# Variants of a minibinder against RelE

The target was the bacterial addiction module toxin RelE.

Target sequence: MQRQWKVLLYETEAHECPVRSFLAKLDNREHAKTAAWIALLKEHGINLHRPFADLLEEGIHELRMKITGDQIRILYFFCYRDYIILTHSFLKTTDKVPGKEITRAKHYRADFLRRYGENSIRRLGNDII

Starting binder sequence: MKPELAERLEEILMKMYAAAADMEDIIEALGGDHEEDGEEILRLLEEIMDSAMLMLIIIYESE

Folding the sequences together gives this model.
């Protein structure tokens, strides 16, 4: 039996959620496609590979989506053995993910882990999109 | 739908998507940006990838 992954969306201390803000800009079909992409990530976790996902650097991963001809990325990281935390989304316009986006994801990861230990994260429940 | 069948369909659809993505990469590496036939093939590959994802949505919503 494979590990059941739990997917959570990162929120800032001000309760802003970059991924939810991105999703609010999508129409119903785009939202459904994004949900299917996240479901694939939840189902496969660390075993999800190219072309669907890839490791960028230092534990920051990308979910590689195509929506309406646009290449869109959701960056994420693993923690506490069975959690996947989605940090933010952006439109990829270059061949490589910009370093600033990786740096942003690392910053969000540091903030998340500072505020949530393994016990406190489990009190958030198994919220998924 | 039987859970085993849904899992098998998901696996096949993921392979279909990945194959189209590989073809897209090959055509772009060969300089497809300069050929009209290459551009048409790239558009068709995008439709295949989009269709595979739509079928995955249908399978997930039927569960």
């Amino acid at each position: 039996m494979q590990r059941q992954w739990k997917v959570l969306l990162y929120e800032t201390e001000a309760h802003e959620c970059p991924v939810r803000s991105f999703l609010a800009k999508l129409d119903n079909r785009e939202h459904a496609k994004t949900a299917a992409w996240i479901a694939l990530l939840k189902e496969h976790g660390i075993n999800l590979h190219r072309p669907f996902a890839d490791l960028l650097e230092e534990g920051i991963h990308e979910l590689r989506m195509k929506i309406t001809g646009d290449q869109i990325r959701i960056l994420y990281f693993f923690c506490y053995r069975d959690y996947i935390i989605l940090t933010h989304s952006f439109l990829k316009t270059t061949d490589k993910v910009p370093g600033k986006e990786i740096t942003r994801a690392k910053h969000y990861r540091a903030d998340f882990l500072r505020r949530y230990g393994e016990n406190s994260i489990r009190r958030l429940g198994n919220d998924i999109i | 739908m039987k859970p085993e069948l849904a899992e098998r369909l998901e696996e096949i659809l993921m392979k279909m998507y990945a194959a189209a993505a590989d073809m897209e990469d090959i055509i772009e590496a060969l300089g497809g940006d300069h050929e009209e036939d290459g551009e048409e093939i790239l558009r068709l590959l995008e439709e295949i990838m989009d269709s595979a994802m739509l079928m995955l949505i249908i399978i997930y919503e039927s569960e």

All structures and outcomes described here were computed predictions, and none was verified by measurement.

## Candidate 1: A18I and Y60A

Following A18I and Y60A, the binder was predicted to bind far more weakly than the starting design, which was kept. Binder A18, on helix 1, had rested against target P51, and Y60, on helix 2, had covered target A36 and A39. The variant could not be placed reliably. Crowding by isoleucine or loss of the aromatic ring could have been responsible.

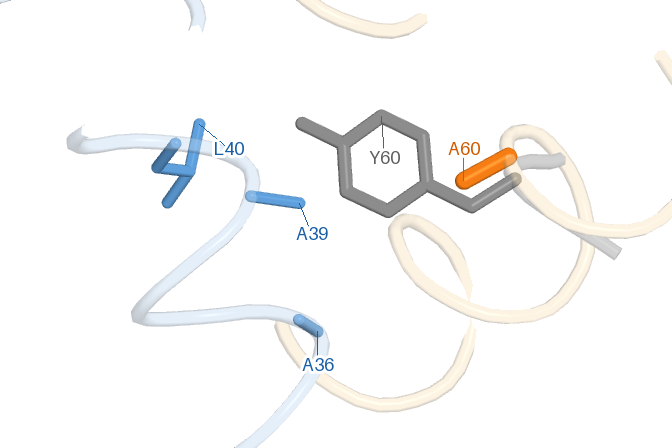
Y60A laid onto the earlier pose near target A36, A39 and L40, with the old side chain gray, the new one orange and target residues blue. The close-ups each come from a single predicted structure, whose polar contacts are dashed; the text goes by what most predictions agree on, which may be fewer bonds.

## Candidate 2: E10K and A21S

On this prediction, E10K and A21S would make binding much stronger. On helix 1, E10 had lain against target L40, whereas K10 formed a salt bridge with target E43. S21 kept alanine's contact with target P51. Binder Y60 gained contact with target L40 and a hydrogen bond to E43, while binder L54 lost target K33. Matching the acidic E43 with a positive charge seemed the likeliest explanation, though neither mutation was tried alone. Both were carried forward.

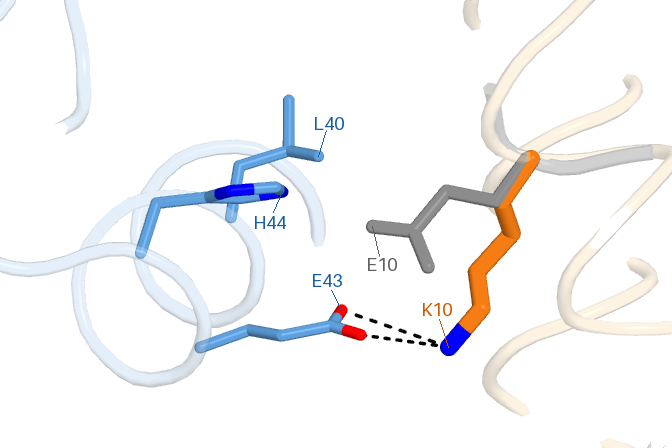
E10K beside target L40, E43 and H44.

## Candidate 3: Y17Q and E46I

The expectation was that Y17Q and E46I greatly weakened binding relative to the best design so far. Binder Y17 had nestled against target W37, P51 and F52, and E46 had paired with target K66. No dependable complex emerged, perhaps because glutamine lacks a broad ring and isoleucine cannot form a salt bridge.

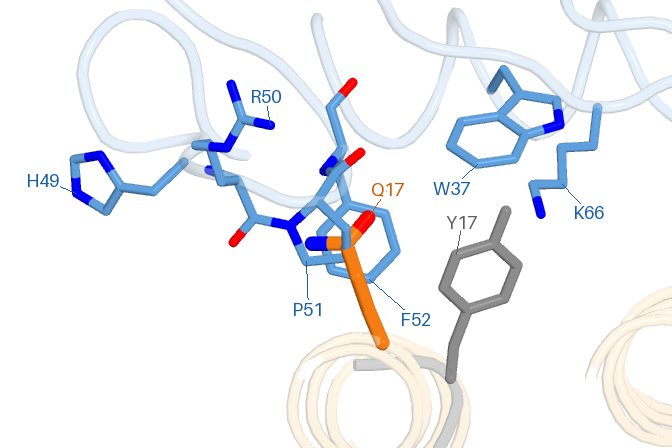
Y17Q laid onto the earlier pose near target W37, P51 and F52.

## Candidate 4: K10F and E61K

Introduced into the best design so far, K10F and E61K produced a large predicted loss in binding. Phenylalanine removed the charge that had paired with target E43, while binder E61 had only grazed target A32. The lost salt bridge was a plausible cause, but the variant's placement was too uncertain to tell.

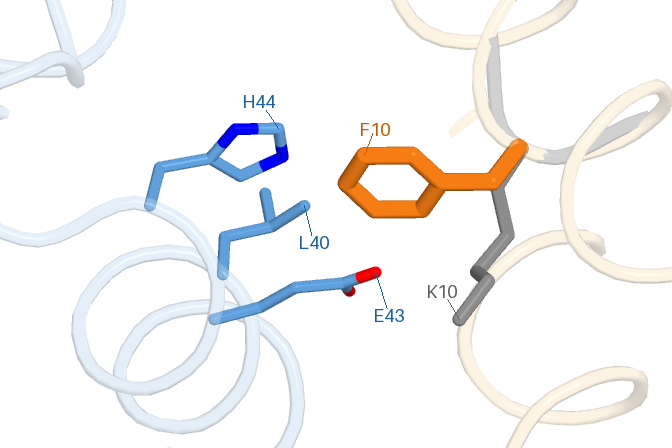
K10F laid onto the earlier pose near target L40, E43 and H44.

## Candidate 5: E24M and M49R

Modelled binding by the E24M and M49R variant trailed far behind that of the best design so far. M24 gave up glutamate's salt bridge with target K66. R49 still touched that lysine, as methionine had, but brought a positive charge beside it, probably causing repulsion. The bridges from binder E46 to target K66 and from binder D50 to target K33 also disappeared.

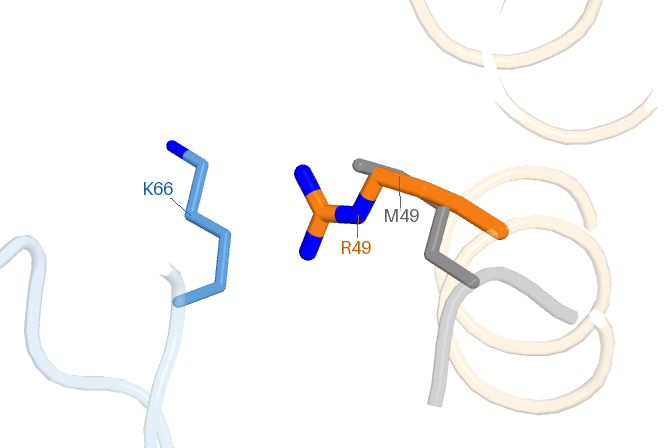
M49R beside target K66.

## Candidate 6: I57E and Y60W

Following I57E and Y60W, the binder was predicted to bind more weakly. On helix 2, I57 had lain against target A32 and K33, but E57 only brushed A32 and A36, and binder D50 lost its bridge to K33. W60 preserved tyrosine's contacts, including the hydrogen bond to target E43. This suggested, without proving, that glutamate suited the alanine-rich target helix poorly.

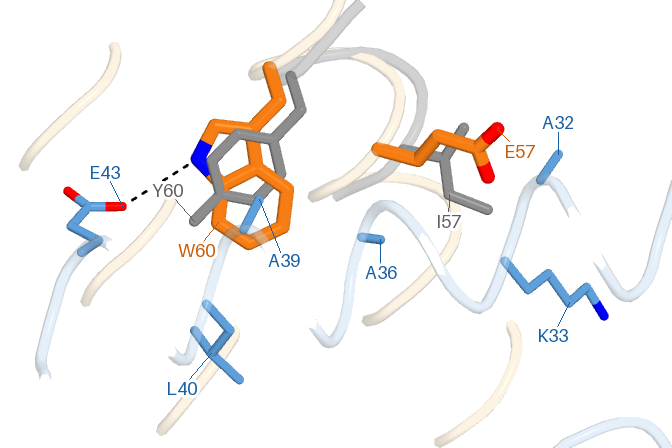
Y60W and I57E near target A32, K33, A36, L40 and E43.

## Candidate 7: M14L and Y60F

On this prediction, M14L and Y60F would make binding weaker. The shorter L14 kept methionine's contacts with target L40 and F52 but missed H44. F60 still covered target A36, A39 and L40, but had no hydroxyl to hydrogen-bond with E43. Either loss could have mattered.

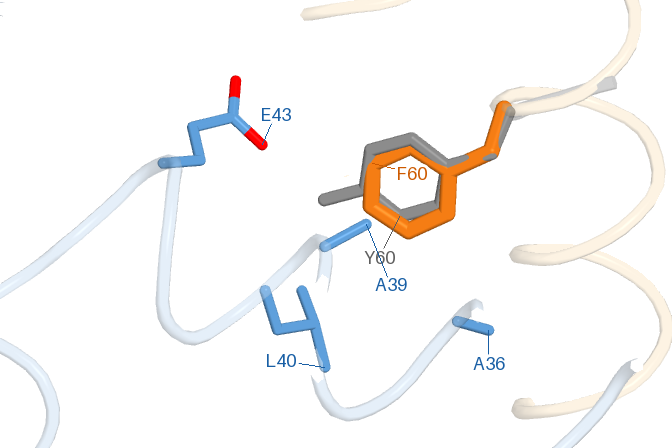
Y60F near target A36, A39, L40 and E43.

## Candidate 8: S21F and E46H

S21F and E46H were expected to weaken binding severely, and no reliable binding arrangement was found. The small S21 had sat against target P51, where phenylalanine may not have fitted. Histidine, being mostly neutral, was probably a poor substitute for binder E46 in its salt bridge with target K66.

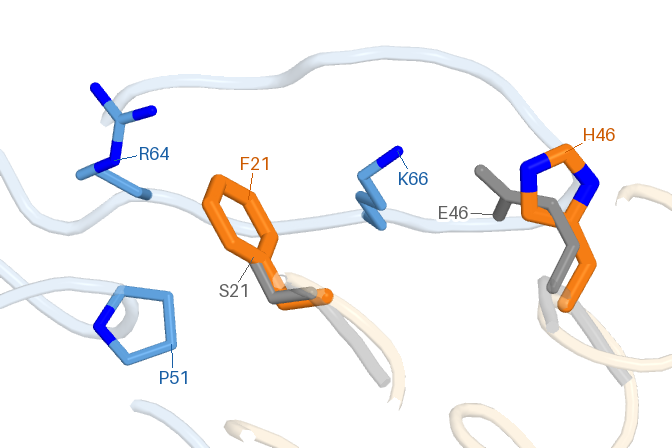
S21F and E46H near target P51, R64 and K66.

## Candidate 9: E7S and Y17V

Introduced into the best design so far, E7S and Y17V produced a large loss in computed binding. S7 removed a negative charge near target E43 and made no lasting contact. V17 reached only target F52, giving up W37 and P51, which seemed the costlier change. Binder E46 also traded its bridge with target K66 for a hydrogen bond to the backbone of target G69.

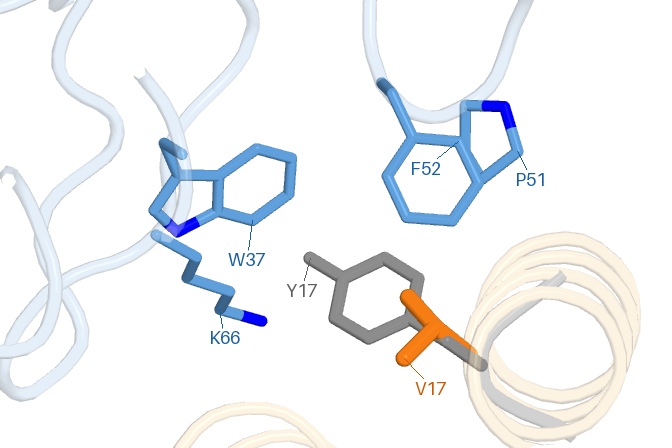
Y17V near target W37, P51, F52 and K66.

## Candidate 10: Y17W and Y60F

Predicted binding by the Y17W and Y60F variant fell far short of that of the best design so far. W17 kept target W37 and F52 but touched K66 in place of P51. F60 again lacked the hydrogen bond to target E43. Keeping both positions aromatic was apparently not enough.

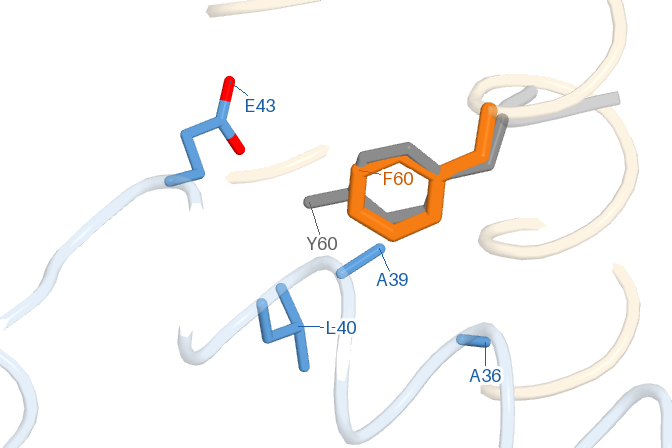
Y60F beside target A36, A39, L40 and E43.

## Candidate 11: E46D and D50T

Following E46D and D50T, the binder was predicted to bind much more weakly. On helix 2, the shorter D46 maintained the salt bridge with target K66, whereas neutral T50 lost the bridge with target K33 and scarcely reached it. That pointed to the charge at position 50, although an effect of E46D could not be excluded.

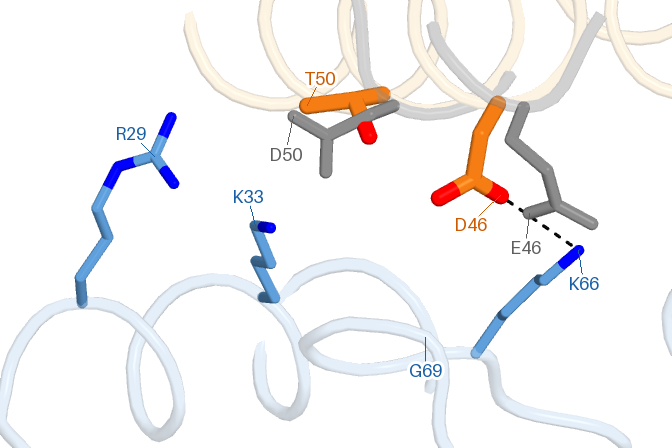
D50T and E46D near target R29, K33, K66 and G69.

## Candidate 12: L54E and L56V

On this prediction, L54E and L56V would make binding far weaker. Binder L54 had leaned on target R29, and L56 had just skimmed target L40. The variant had no trustworthy placement, and these modest contacts did not explain so large a drop.

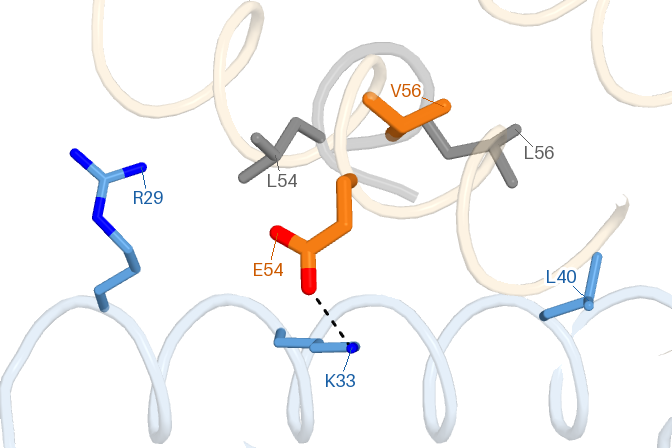
L54E and L56V near target R29, K33 and L40.

## Candidate 13: M14S and M49D

The expectation was that M14S and M49D sharply weakened binding. Binder M14 had spanned target L40, H44 and F52, and M49 had lain along target K66. The new complex was uncertain, but both short, polar replacements presumably gave up nonpolar packing, even though aspartate offered a charge opposite to lysine's.

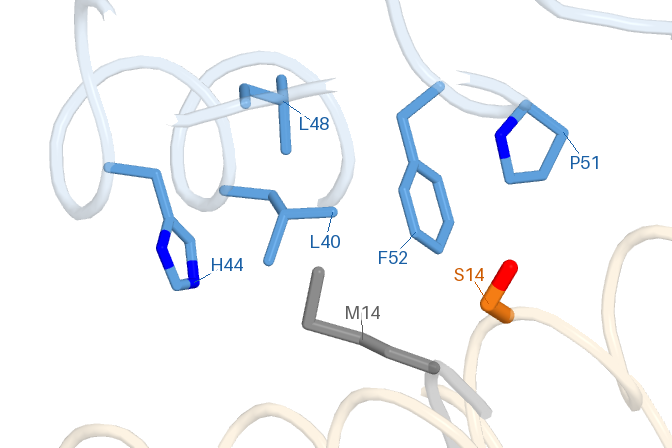
M14S near target L40, H44 and F52.

## Candidate 14: E7D and Y17E

Introduced into the best design so far, E7D and Y17E produced a steep predicted loss in binding, with no credible bound structure. D7 retained the negative charge that had sat near target E43. E17 replaced the ring that had met target W37, P51 and F52 with a carboxylate, which would probably be costly to bury there.

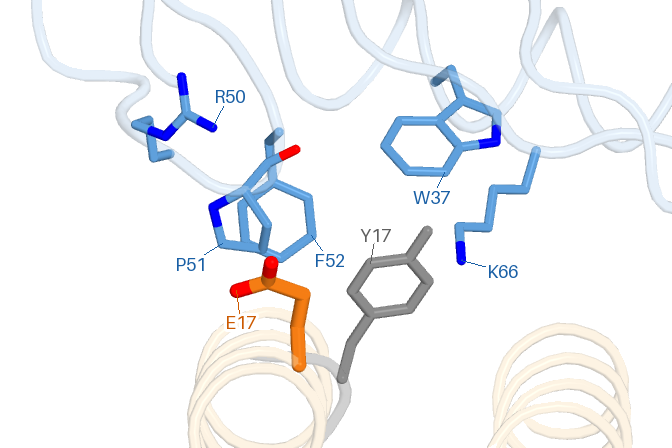
Y17E laid onto the earlier pose near target W37, P51 and F52.

## Candidate 15: Y17G and I57Q

Computed binding by the Y17G and I57Q variant lagged far behind that of the best design so far, and its position on the target was unresolved. Glycine removed the side chain facing target W37, P51 and F52 and may have destabilized helix 1. Glutamine put a polar group where isoleucine had met target A32 and K33.

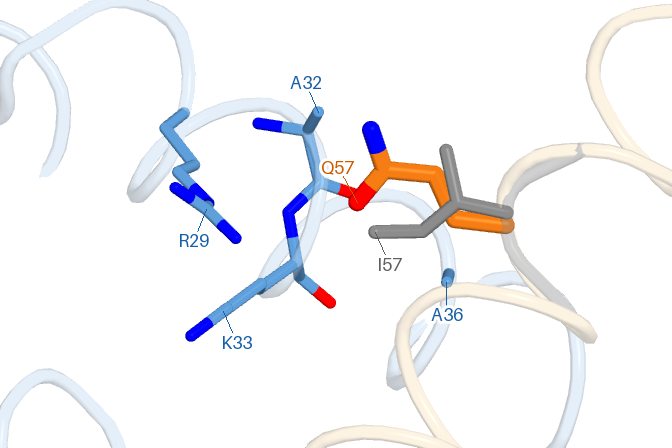
I57Q laid onto the earlier pose near target R29, A32, K33 and A36.

## Candidate 16: Y17A and D50L

Following Y17A and D50L, the binder was predicted to bind far more weakly and could not be positioned with confidence. Alanine was probably too small to cover target W37, P51 and F52, and leucine could not replace aspartate's salt bridge with target K33.

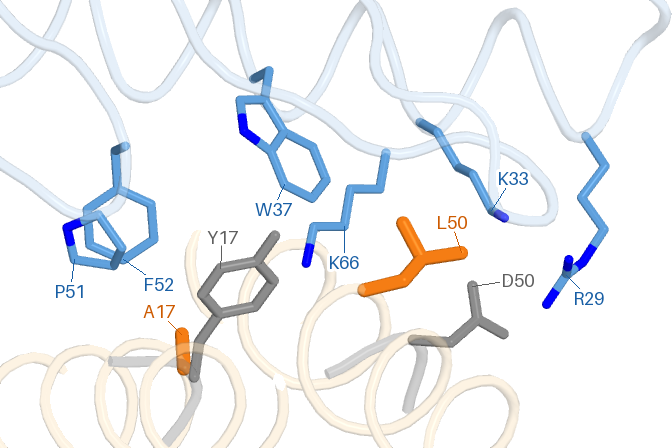
Y17A and D50L near target K33, W37, P51 and F52.

## Candidate 17: M14F and Y60L

On this prediction, M14F and Y60L would make binding much weaker. The new contacts could not be assigned reliably. A rigid ring may have fitted target L40, H44 and F52 less well than flexible methionine, while L60 lacked both tyrosine's flat face and its hydroxyl for target E43.

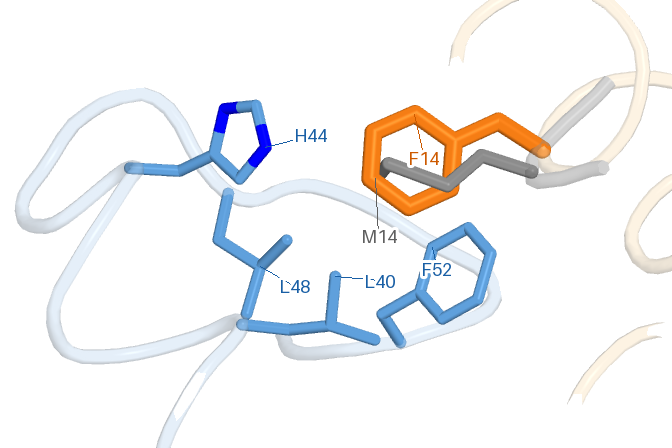
M14F near target L40, H44, L48 and F52.

## Candidate 18: M14L and L54Y

M14L and L54Y were expected to weaken binding greatly. L14 again kept target L40 and F52 but lost H44. Y54 made no stable contact where leucine had touched target R29, and binder Y60 slipped off target L40. Packing thus appeared to suffer on both helices.

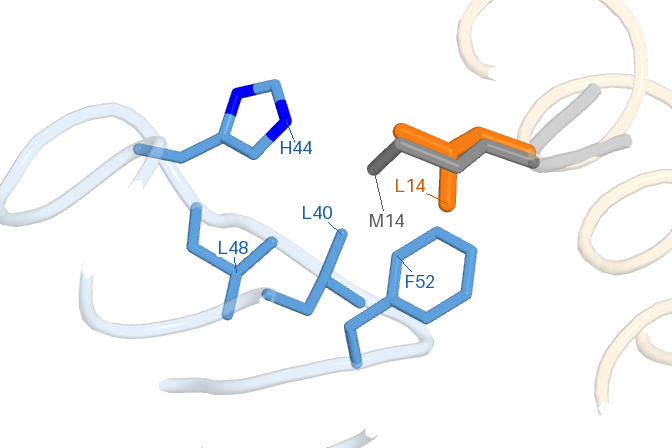
M14L near target L40, H44, L48 and F52.

## Candidate 19: E7K and I57Y

Introduced into the best design so far, still candidate 2, E7K and I57Y produced a predicted gain in binding. K7 made no persistent contact but removed a negative charge near target E43. Y57 lay on target A32 and A35 instead of A32 and K33. Binder M53, L54 and L56 gained contacts with target A36, K33 and L40, respectively. Reduced repulsion, broader packing or both may have helped, and both mutations were kept.

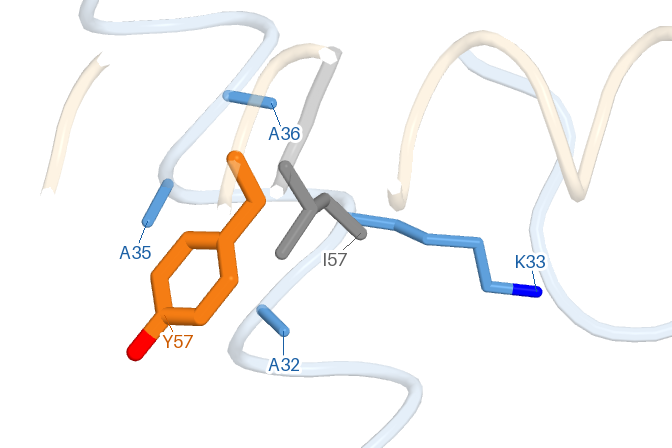
I57Y near target A32, K33, A35 and A36.

## The best design and what the predictions favored

Candidate 19 was the best overall. It carried E7K, E10K, A21S and I57Y, had a confidently modelled interface, and was predicted to bind far more strongly than the start.

Final binder sequence: MKPELAKRLKEILMKMYAAASDMEDIIEALGGDHEEDGEEILRLLEEIMDSAMLMLYIIYESE

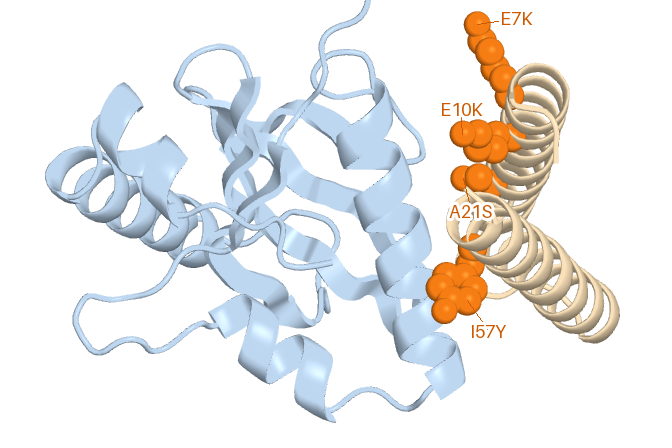
The final complex, with the target pale blue, the binder pale orange and side chains that differ from the start as orange spheres.

Because mutations came in pairs, preferences at single positions remained inferences. On binder helix 1, the predictions favored flexible M14 against target L40, H44 and F52, and Y17 against target W37, P51 and F52. They also favored small residues at binder positions 18 and 21 beside target P51, and lysines at 7 and 10, with K10 bridging to target E43.

On helix 2, they favored tyrosines at 57 and 60 over the target's alanine-rich helix, with Y60 hydrogen-bonding to target E43 and nonpolar M49, M53, L54 and L56 adding packing. Acidic binder residues suited the target's lysines: E24 and E46 for K66, and D50 for K33.

The predictions disfavored variants that replaced binder M14, Y17 or Y60, even with similar residues, as well as those that added bulk beside target P51, removed the acidic partners of target K33 or K66, or placed a positive charge next to K66.